The target is preprotein translocase subunit TatB from Candidatus Portnoybacteria, possibly a single domain of it.

Target sequence: MPKNHVDTRGLPCPEPVLRVMEKIRTADDLAEIVVLVDANREGPKENTKRTAAALGWQAKSISVEEEKEEEEYFKIVFEKIKPE

Starting antibody Fv, with heavy (HC) and light (LC) chains each numbered sequentially: VH: EVQLLESGGGLVQPGGSLRLSCAASGFTVSTYNMSWVRQAPGKGLEWVSSISRKFNYAYYADSVKGRFTISRDNSKNTLYLQMNSLRAEDTAVYYCARGRKPGGPALGPLGVWGQGTTVTVSS VL: QAVLTQPASLSASPGASASLTCTLRSGINVGGNTIYWYQQKPGSPPQYLLRYFSDSSKQQGSGVPSRFSGSKDASANAGILLISGLQSEDEADYYCMIFYGDDQVFGGGTKLTVL

The two are predicted to dock like this:
Amino acid sequence: MPKNHVDTRGLPCPEPVLRVMEKIRTADDLAEIVVLVDANREGPKENTKRTAAALGWQAKSISVEEEKEEEEYFKIVFEKIKPE
Amino acid sequence: EVQLLESGGGLVQPGGSLRLSCAASGFTVSTYNMSWVRQAPGKGLEWVSSISRKFNYAYYADSVKGRFTISRDNSKNTLYLQMNSLRAEDTAVYYCARGRKPGGPALGPLGVWGQGTTVTVSS
Amino acid sequence: QAVLTQPASLSASPGASASLTCTLRSGINVGGNTIYWYQQKPGSPPQYLLRYFSDSSKQQGSGVPSRFSGSKDASANAGILLISGLQSEDEADYYCMIFYGDDQVFGGGTKLTVL
Repeated sequence: MPKNHVDTRGLPCPEPVLRVMEKIRTADDLAEIVVLVDANREGPKENTKRTAAALGWQAKSISVEEEKEEEEYFKIVFEKIKPE
Repeated sequence: EVQLLESGGGLVQPGGSLRLSCAASGFTVSTYNMSWVRQAPGKGLEWVSSISRKFNYAYYADSVKGRFTISRDNSKNTLYLQMNSLRAEDTAVYYCARGRKPGGPALGPLGVWGQGTTVTVSS
Repeated sequence: QAVLTQPASLSASPGASASLTCTLRSGINVGGNTIYWYQQKPGSPPQYLLRYFSDSSKQQGSGVPSRFSGSKDASANAGILLISGLQSEDEADYYCMIFYGDDQVFGGGTKLTVL
């Protein structure tokens, strides 16, 4: 995995949230963070977005990706929200 | 020749305990997500518990939380369900099921099922 | 308020098609959920049939005939299992399933009779 990626697919609550929080705490504020989450239900995507927003990061893009022979997943690219 | 064989079912009184086993052959149980699903007589399917292939994260239906414990023993290639404080509504056929293929990230469907073992909780 | 609702029974003739519905509870959008389908014949364990998220993201189970297919009806908030060219061996109980949080939640099942 690239160092700015965190793969939370297949993990139960609250593990995806905890891993996203740790990645954000160690990230450069100019960096993007890429999070992979399960797409077979809405909860992981929404919880990840909420967690990132609470820590000052917003979703720059959300795409549905799939790997051969695998279920689809969301790929969410986060960037730090600039203060006003 | 991928097979799952459940055992350990039987008649037990309310409040009793029982341990179900699911012996796996043709694959390594620790490399798959594994689940227990039950079916009461004449009723539909009810998911009971799952254990993830990595880190042994355990998941439980609310109806069994605090009473049932899923585990596996890699040296015996066997999945277990420890059932405590059994109630009449736990009466069912209990199926062991294999989930996601190795290399996949998601929880995924239950692709391989055993034949089931019957648990009867009655006075 | 059941998470998934399926009709208890459905009948169809050999050679015809059967359309089995799986309706999600208000507040759970079918568009954001993969619908998994299982078949169970009397005296046997369930067997995985297929999953459907979209036409570009779906999977047929191993050995499952192509006459079984999945779709969604967004206006009804439902997943659909279509069985075309019905054969007598298709007489079975059919269950839909979704992941709701970390839980697997099954519908109540539909008994399909082929007459």

Every structure here is predicted, and every outcome comes from comparing modelled interfaces rather than from measurement.

The mutant carrying HC F55Y and LC S57E ranks lower than the starting design, which remains the parent. In the parent, HC F55 in CDR-H2 grazes target R19, and LC S57 in CDR-L2 hydrogen-bonds to target E72. A glutamate beside E72 could be repelled, but the mutant cannot be placed reliably and neither substitution is isolated.

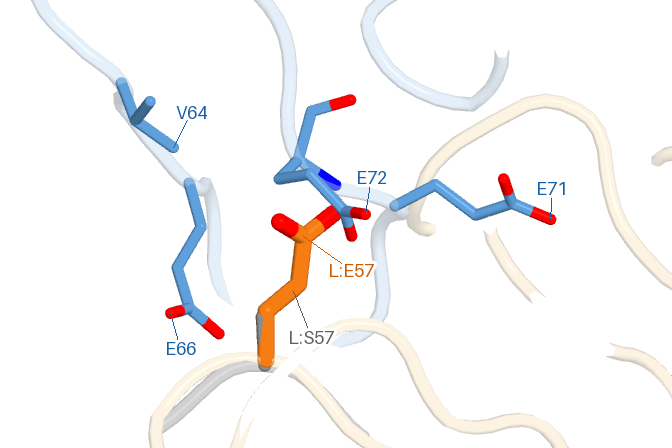
LC S57E laid onto the parent's pose, with the old side chain gray, the new one orange and target V64, E66, E71 and E72 blue. In every panel, a dashed line is a polar contact in that particular model; only those that persist from model to model count as bonds in the text.

HC G103K with LC Y36H underperforms badly in silico. HC G103 in CDR-H3 only brushes target E70, whereas LC Y36 in CDR-L1 hydrogen-bonds to both target N40 and E71. The shorter histidine may fail to bridge them, although there is no dependable model of the mutant complex to confirm this.

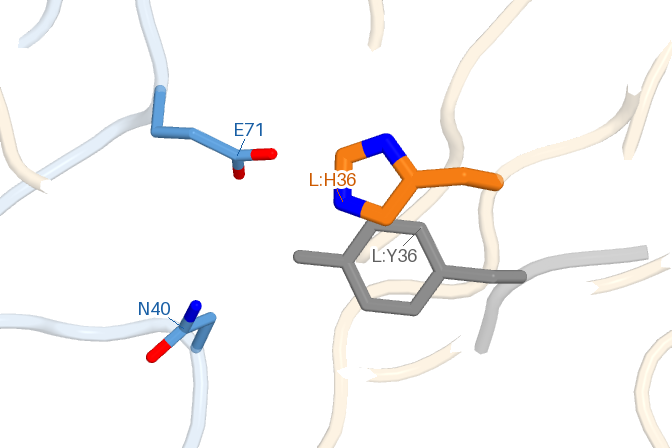
LC Y36H beside target N40 and E71.

Combining HC K54R and HC A106S gives a mutant that ranks far higher and becomes the parent. In CDR-H3, HC S106 keeps the alanine's contact with target E71 and adds a hydrogen bond to target D38, a natural partner for a small hydroxyl. In CDR-H2, HC R54 just reaches target D7, where the lysine has no stable partner. Elsewhere, HC R100 releases target E69 and E70, HC K101 meets E69, and the backbones of HC L107 and LC G32 bond to target N40 and E42 respectively. The gain belongs to the pair.

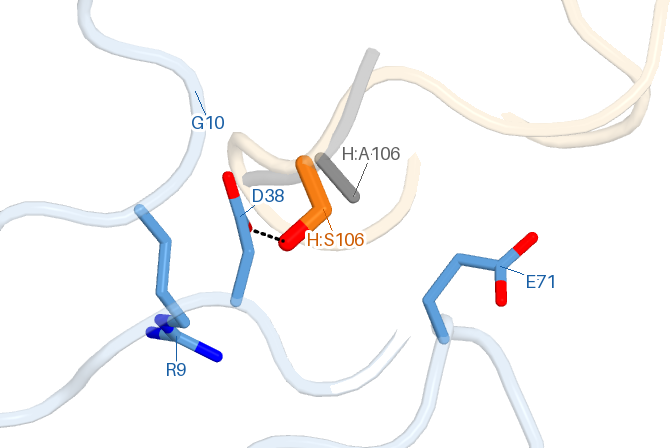
HC A106S among target R9, G10, D38 and E71.

HC Y57R plus LC S57K ranks far below the new parent. HC Y57 in CDR-H2 lies against target L11, P12 and E15 and hydrogen-bonds to E15 and R19, while LC S57 bonds to target E72. Losing the ring and bringing positive charge near target R19 are plausible costs, but the mutant's placement is too uncertain to tell.

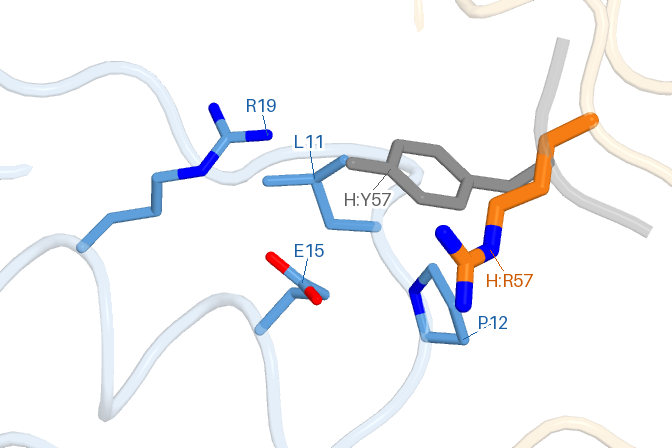
HC Y57R with target L11, P12, E15 and R19.

HC G103K, now paired with LC F53L, outperforms the parent in silico, and both substitutions carry forward. HC K103 has no lasting contact, giving up the glycine's faint one with target E70. LC L53 in CDR-L2 skims target A39, as the phenylalanine does, and also E72. Nearby, LC R51 gains a salt bridge to target E72 and HC K101 bonds to the backbone of target K68, while other hydrogen bonds disappear. These exchanges do not clearly explain the gain. Since HC K103 is tolerated here, LC Y36H looks the likelier culprit in the earlier pairing.

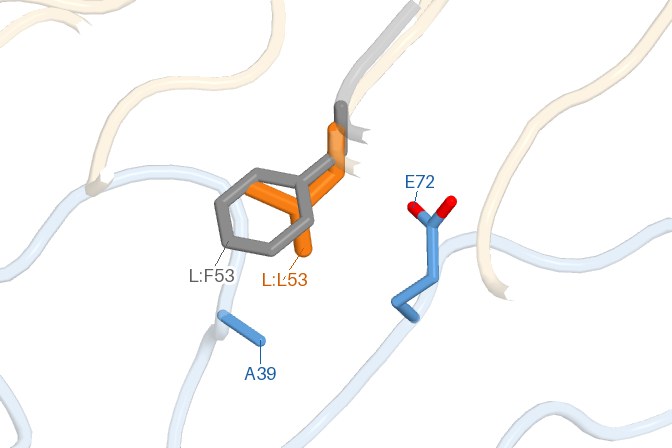
LC F53L near target A39 and E72.

With HC R54P and LC G101A, the design ranks far lower. HC R54 forms a salt bridge with target D7 in this parent, and proline offers no contact in its place. In CDR-L3, LC A101 preserves the glycine's backbone hydrogen bond to target R41. The lost charge pair is the visible difference, but either substitution could also strain its loop by restricting the backbone.

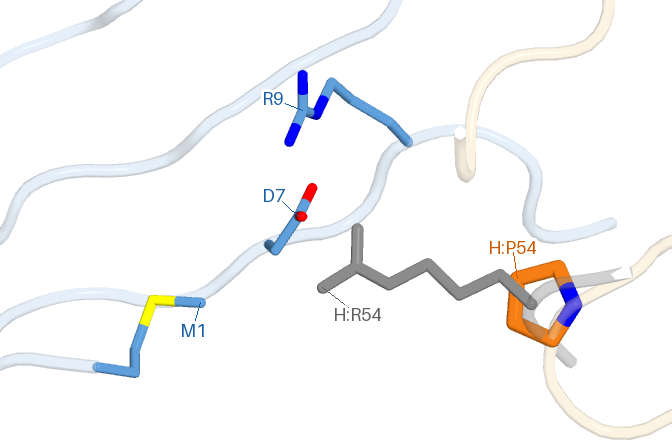
HC R54P with target M1, D7 and R9.

The HC Y57L and LC F99L mutant underperforms by a wide margin in silico. HC L57 loses the tyrosine's hold on target L11, P12 and E15, suggesting that a branched side chain fits this surface less well than a flat ring. LC L99 in CDR-L3 keeps the contact with target N40 and adds R41. LC D102 also gains a salt bridge to target R41, but HC K101 comes away from target K68, E69 and E70.

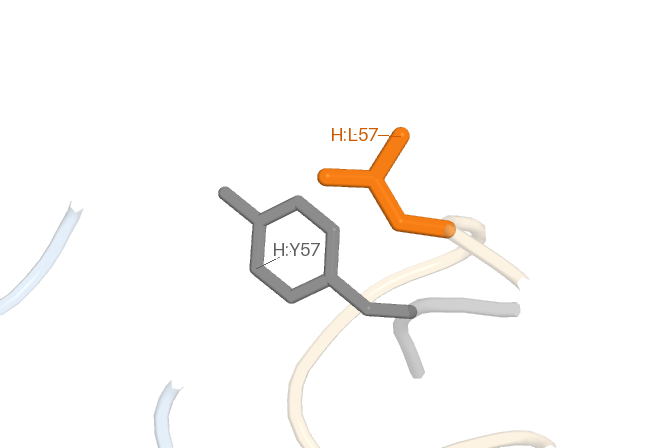
HC Y57L with the parent laid onto the mutant's pose and no target residue close enough to draw.

On its own, HC Y57H ranks lower than the parent. Histidine still rests on target P12 and E15 but no longer reaches L11. This single substitution suggests that the larger tyrosine ring matters because it covers more of the nonpolar patch.

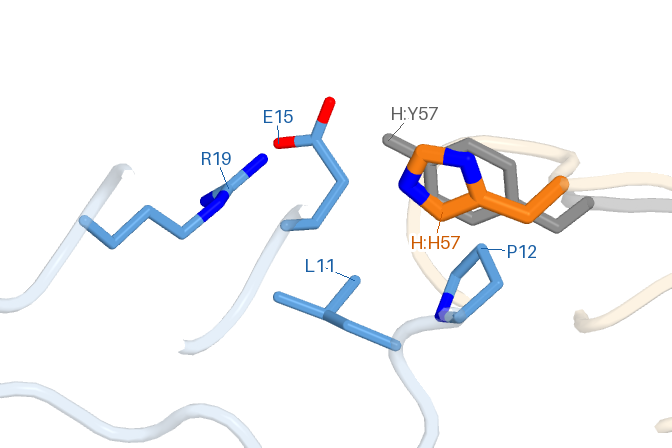
HC Y57H beside target L11, P12, E15 and R19.

LC S57G together with LC D102S drops far down the ranking. Glycine retains only a trace of the serine's contact with target E72. In CDR-L3, LC S102 stays against target P12 but lacks the aspartate's hydrogen bond to the backbone of target C13. The bond from HC S106 to target D38 also goes, so the cost may be spread over several loops.

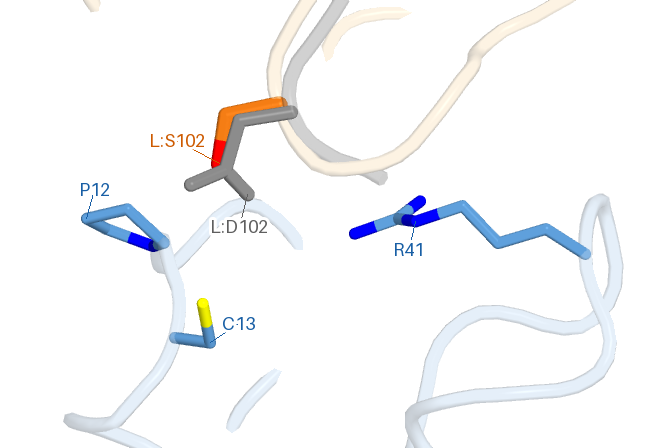
LC D102S with target P12, C13 and R41.

Pairing HC F55Y with HC S106R yields a mutant that ranks far lower. HC Y55 keeps the phenylalanine's contact with target L11 and adds packing and a hydrogen bond to target R19. HC R106 trades the serine's bond to target D38 for contact with G10, and neighbouring HC P105 shifts from target R9 to E71. A bulky residue displacing CDR-H3 is a reasonable reading, though HC F55Y may share the blame.

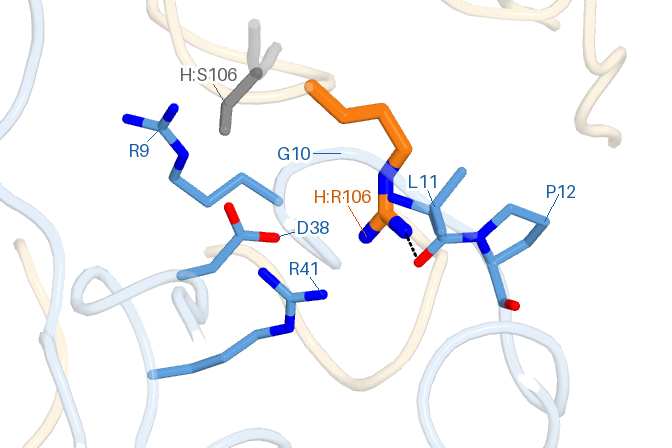
HC S106R among target R9, G10, L11, P12, D38 and R41.

LC Y36W with LC D102N strongly underperforms in silico. In the parent, LC Y36 links target N40 and E71, and LC D102 touches target P12 and bonds to the C13 backbone. Tryptophan is larger and lacks the hydroxyl, while asparagine removes the charge. Either could matter, and the prediction gives no trustworthy arrangement from which to judge.

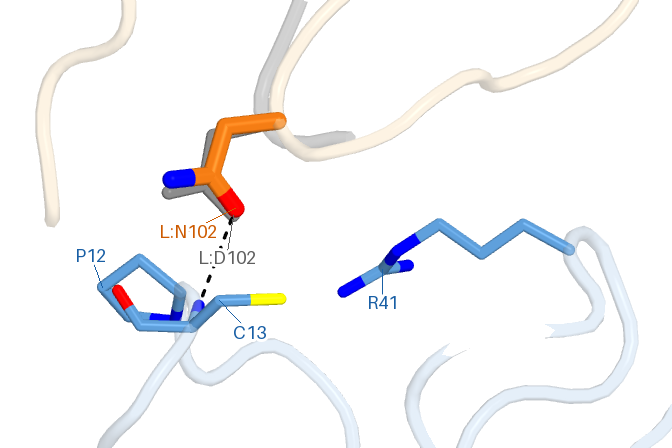
LC D102N near target P12, C13 and R41.

The mutant with HC R54Q and HC K101Y ranks about level with the parent, which is retained. Glutamine gives up the salt bridge to target D7. In CDR-H3, HC Y101 lies along target E69, E70 and E71, without the lysine's salt bridge to E70 or bond to the K68 backbone. LC Y36 loses target E71 but packs against N40. New packing may offset the lost polar contacts, and the tie suggests that losing the D7 bridge does not fully explain the mutant containing HC R54P.

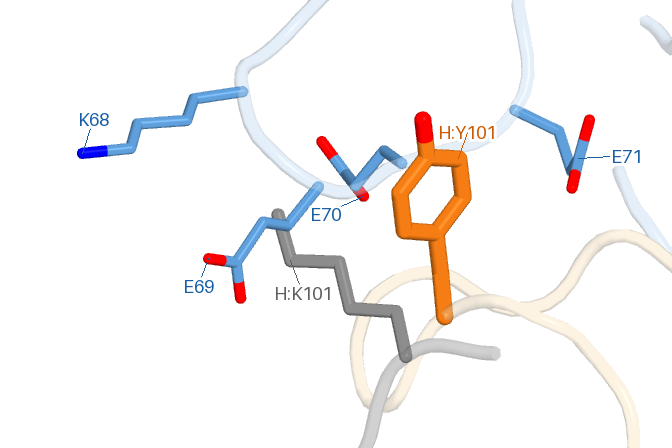
HC K101Y alongside target K68, E69, E70 and E71.

LC S57M combined with LC D102S ranks far lower. Methionine keeps the contact with target E72 and extends to V64, and here LC S102 retains both the target P12 contact and the bond to the C13 backbone. The contacts do not account for the drop. Both mutants containing LC D102S fare poorly, but both also alter LC S57.

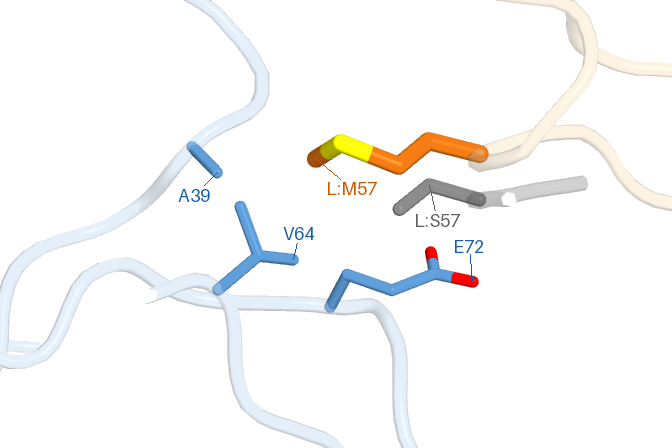
LC S57M with target A39, V64 and E72.

The single substitution HC L107P underperforms in silico. This CDR-H3 leucine lightly touches target N40 and E71, and proline adds equally faint contacts with target G10 and D38. No lost contact explains the result, though proline might constrain the backbone next to HC S106 unfavorably.

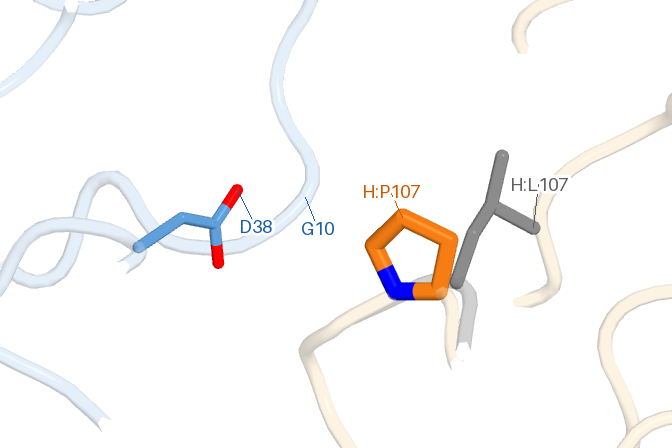
HC L107P near target G10 and D38.

HC F55E alone ranks higher, and this mutant becomes the parent. The phenylalanine's packing against target L11 gives way to a salt bridge with target R19, on a helix. HC R54 now covers target L11, HC Y57 hydrogen-bonds to R19, and the LC K58 backbone bonds to target E72. The likely benefit is that CDR-H2 gains a complementary charge while a neighbour takes over the nonpolar contact.

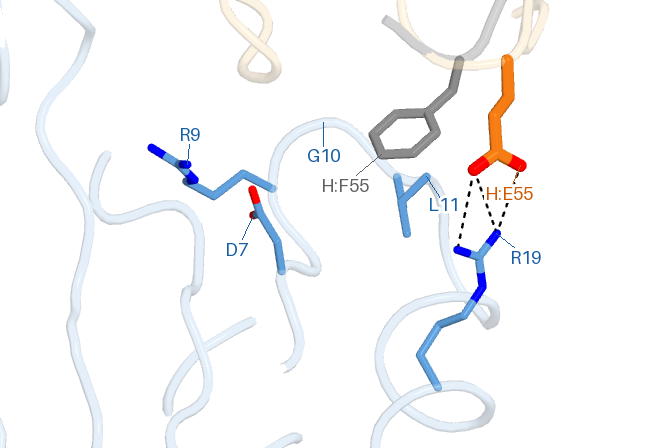
HC F55E with target D7, R9, G10, L11 and R19.

HC S52L ranks below this parent. The CDR-H2 serine only grazes target G10, whereas leucine packs against target L11. However, HC R54 loses its salt bridge to target D7 and its bond to the R9 backbone, and HC Y59 loses its bond to the backbone of target G10. The added bulk appears to push its neighbours off their polar partners.

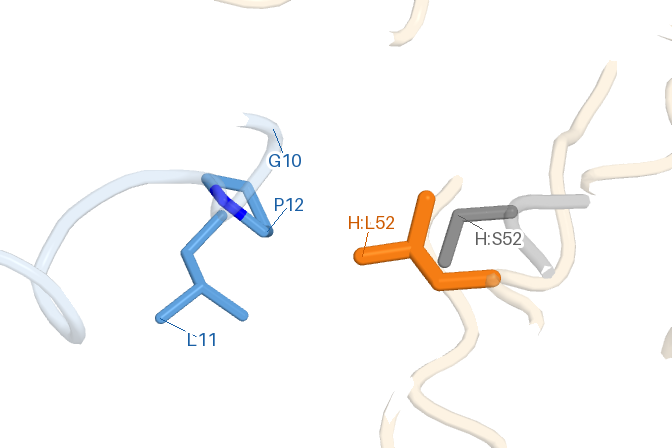
HC S52L beside target G10, L11 and P12.

A mutant bearing HC S106R and LC R51H underperforms heavily in silico. HC R106 spreads over target R9, D38, E71 and E72 and bonds to the E72 backbone, but lacks the serine's hydrogen bond to D38. At the framework position, LC H51 offers a hydrogen bond to target E72 in place of the arginine's salt bridges to E71 and E72 and its bond to the E70 backbone. Broader contact seemingly cannot replace these well-matched polar interactions.

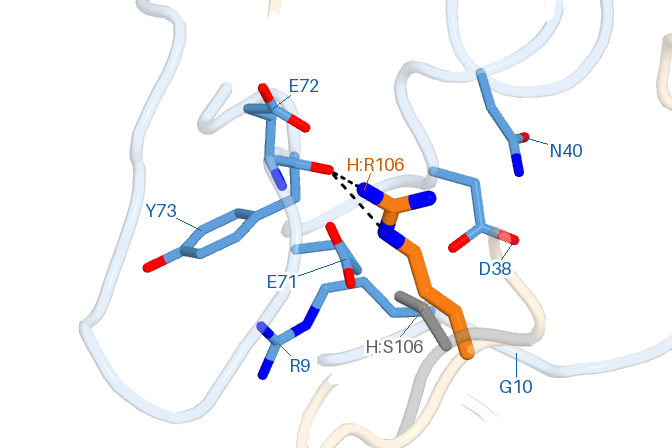
HC S106R among target R9, G10, D38, N40, E71, E72 and Y73.

HC Y57R with HC S106Y ranks far lower than the parent. HC R57 forms a salt bridge with target E15, but loses L11 and sits close to the like charge of target R19. HC Y106 rests on target G10, giving up the serine's contacts with target D38 and E71. Neither effect is isolated, but both fit a preference for tyrosine at HC 57 and a small side chain at HC 106.

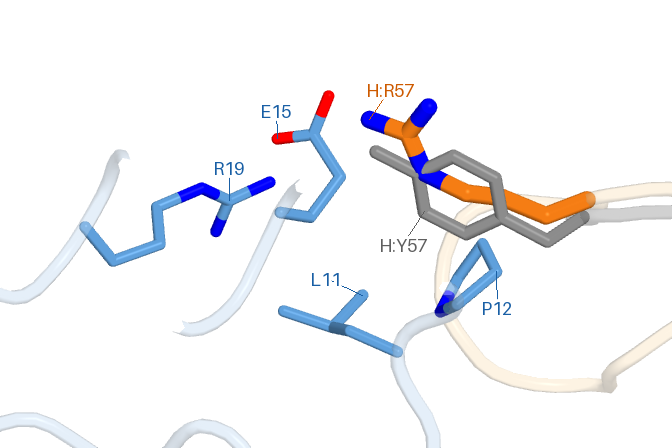
HC Y57R next to target L11, P12, E15 and R19.

The best design overall carries HC K54R, F55E, G103K and A106S with LC F53L. It ranks far higher than the start, and its interface is predicted with confidence.

Final Fv: VH: EVQLLESGGGLVQPGGSLRLSCAASGFTVSTYNMSWVRQAPGKGLEWVSSISRRENYAYYADSVKGRFTISRDNSKNTLYLQMNSLRAEDTAVYYCARGRKPKGPSLGPLGVWGQGTTVTVSS VL: QAVLTQPASLSASPGASASLTCTLRSGINVGGNTIYWYQQKPGSPPQYLLRYLSDSSKQQGSGVPSRFSGSKDASANAGILLISGLQSEDEADYYCMIFYGDDQVFGGGTKLTVL

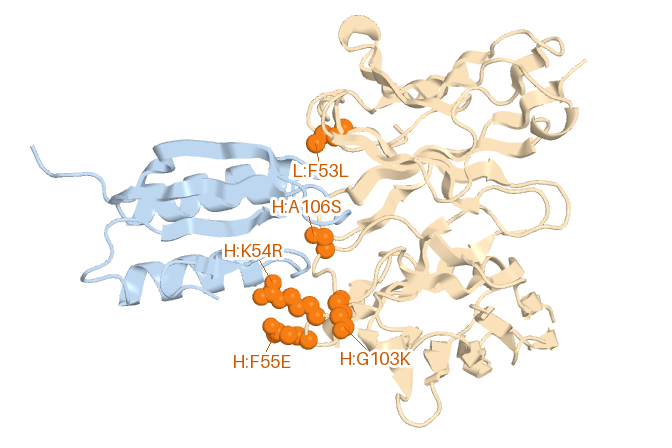
The final complex, with the target pale blue, the binder pale orange and side chains that differ from the start as orange spheres.

Around the target's L11–P12 loop and adjoining helix, the predictions favor a mix of aromatic packing and matched charge. HC 57 does best as tyrosine, covering target L11 and P12 while bonding to E15 and R19, and HC 55 as glutamate facing R19. Single substitutions support both preferences. HC Y59 and HC R54 hold the backbone of this target loop, although the arginine can be replaced without a net loss in one pairing.

Along the acidic target loop from E69 to E72, the favored design supplies positive charge through HC R100, HC K101 and framework LC R51, with tyrosine a possible alternative at HC 101. It also places a small hydroxyl at HC 106 for target D38 and a tyrosine at LC 36 between target N40 and E71. The backbones of LC T34 and LC G101 engage target N40 and R41 respectively. LC D102 by target C13 and LC S57 by target E72 are best kept, though the evidence for these side-chain preferences comes from paired substitutions.

The predictions disfavor leucine at HC 52, proline at HC 107 and every tested replacement of HC Y57. Mutants that put a large residue at HC 106 or proline at HC 54, or that replace LC Y36 or LC R51, also rank far lower. Extra contact alone is a poor guide to predicted binding on this target, especially when it comes at the expense of a neighbour's hydrogen bonds.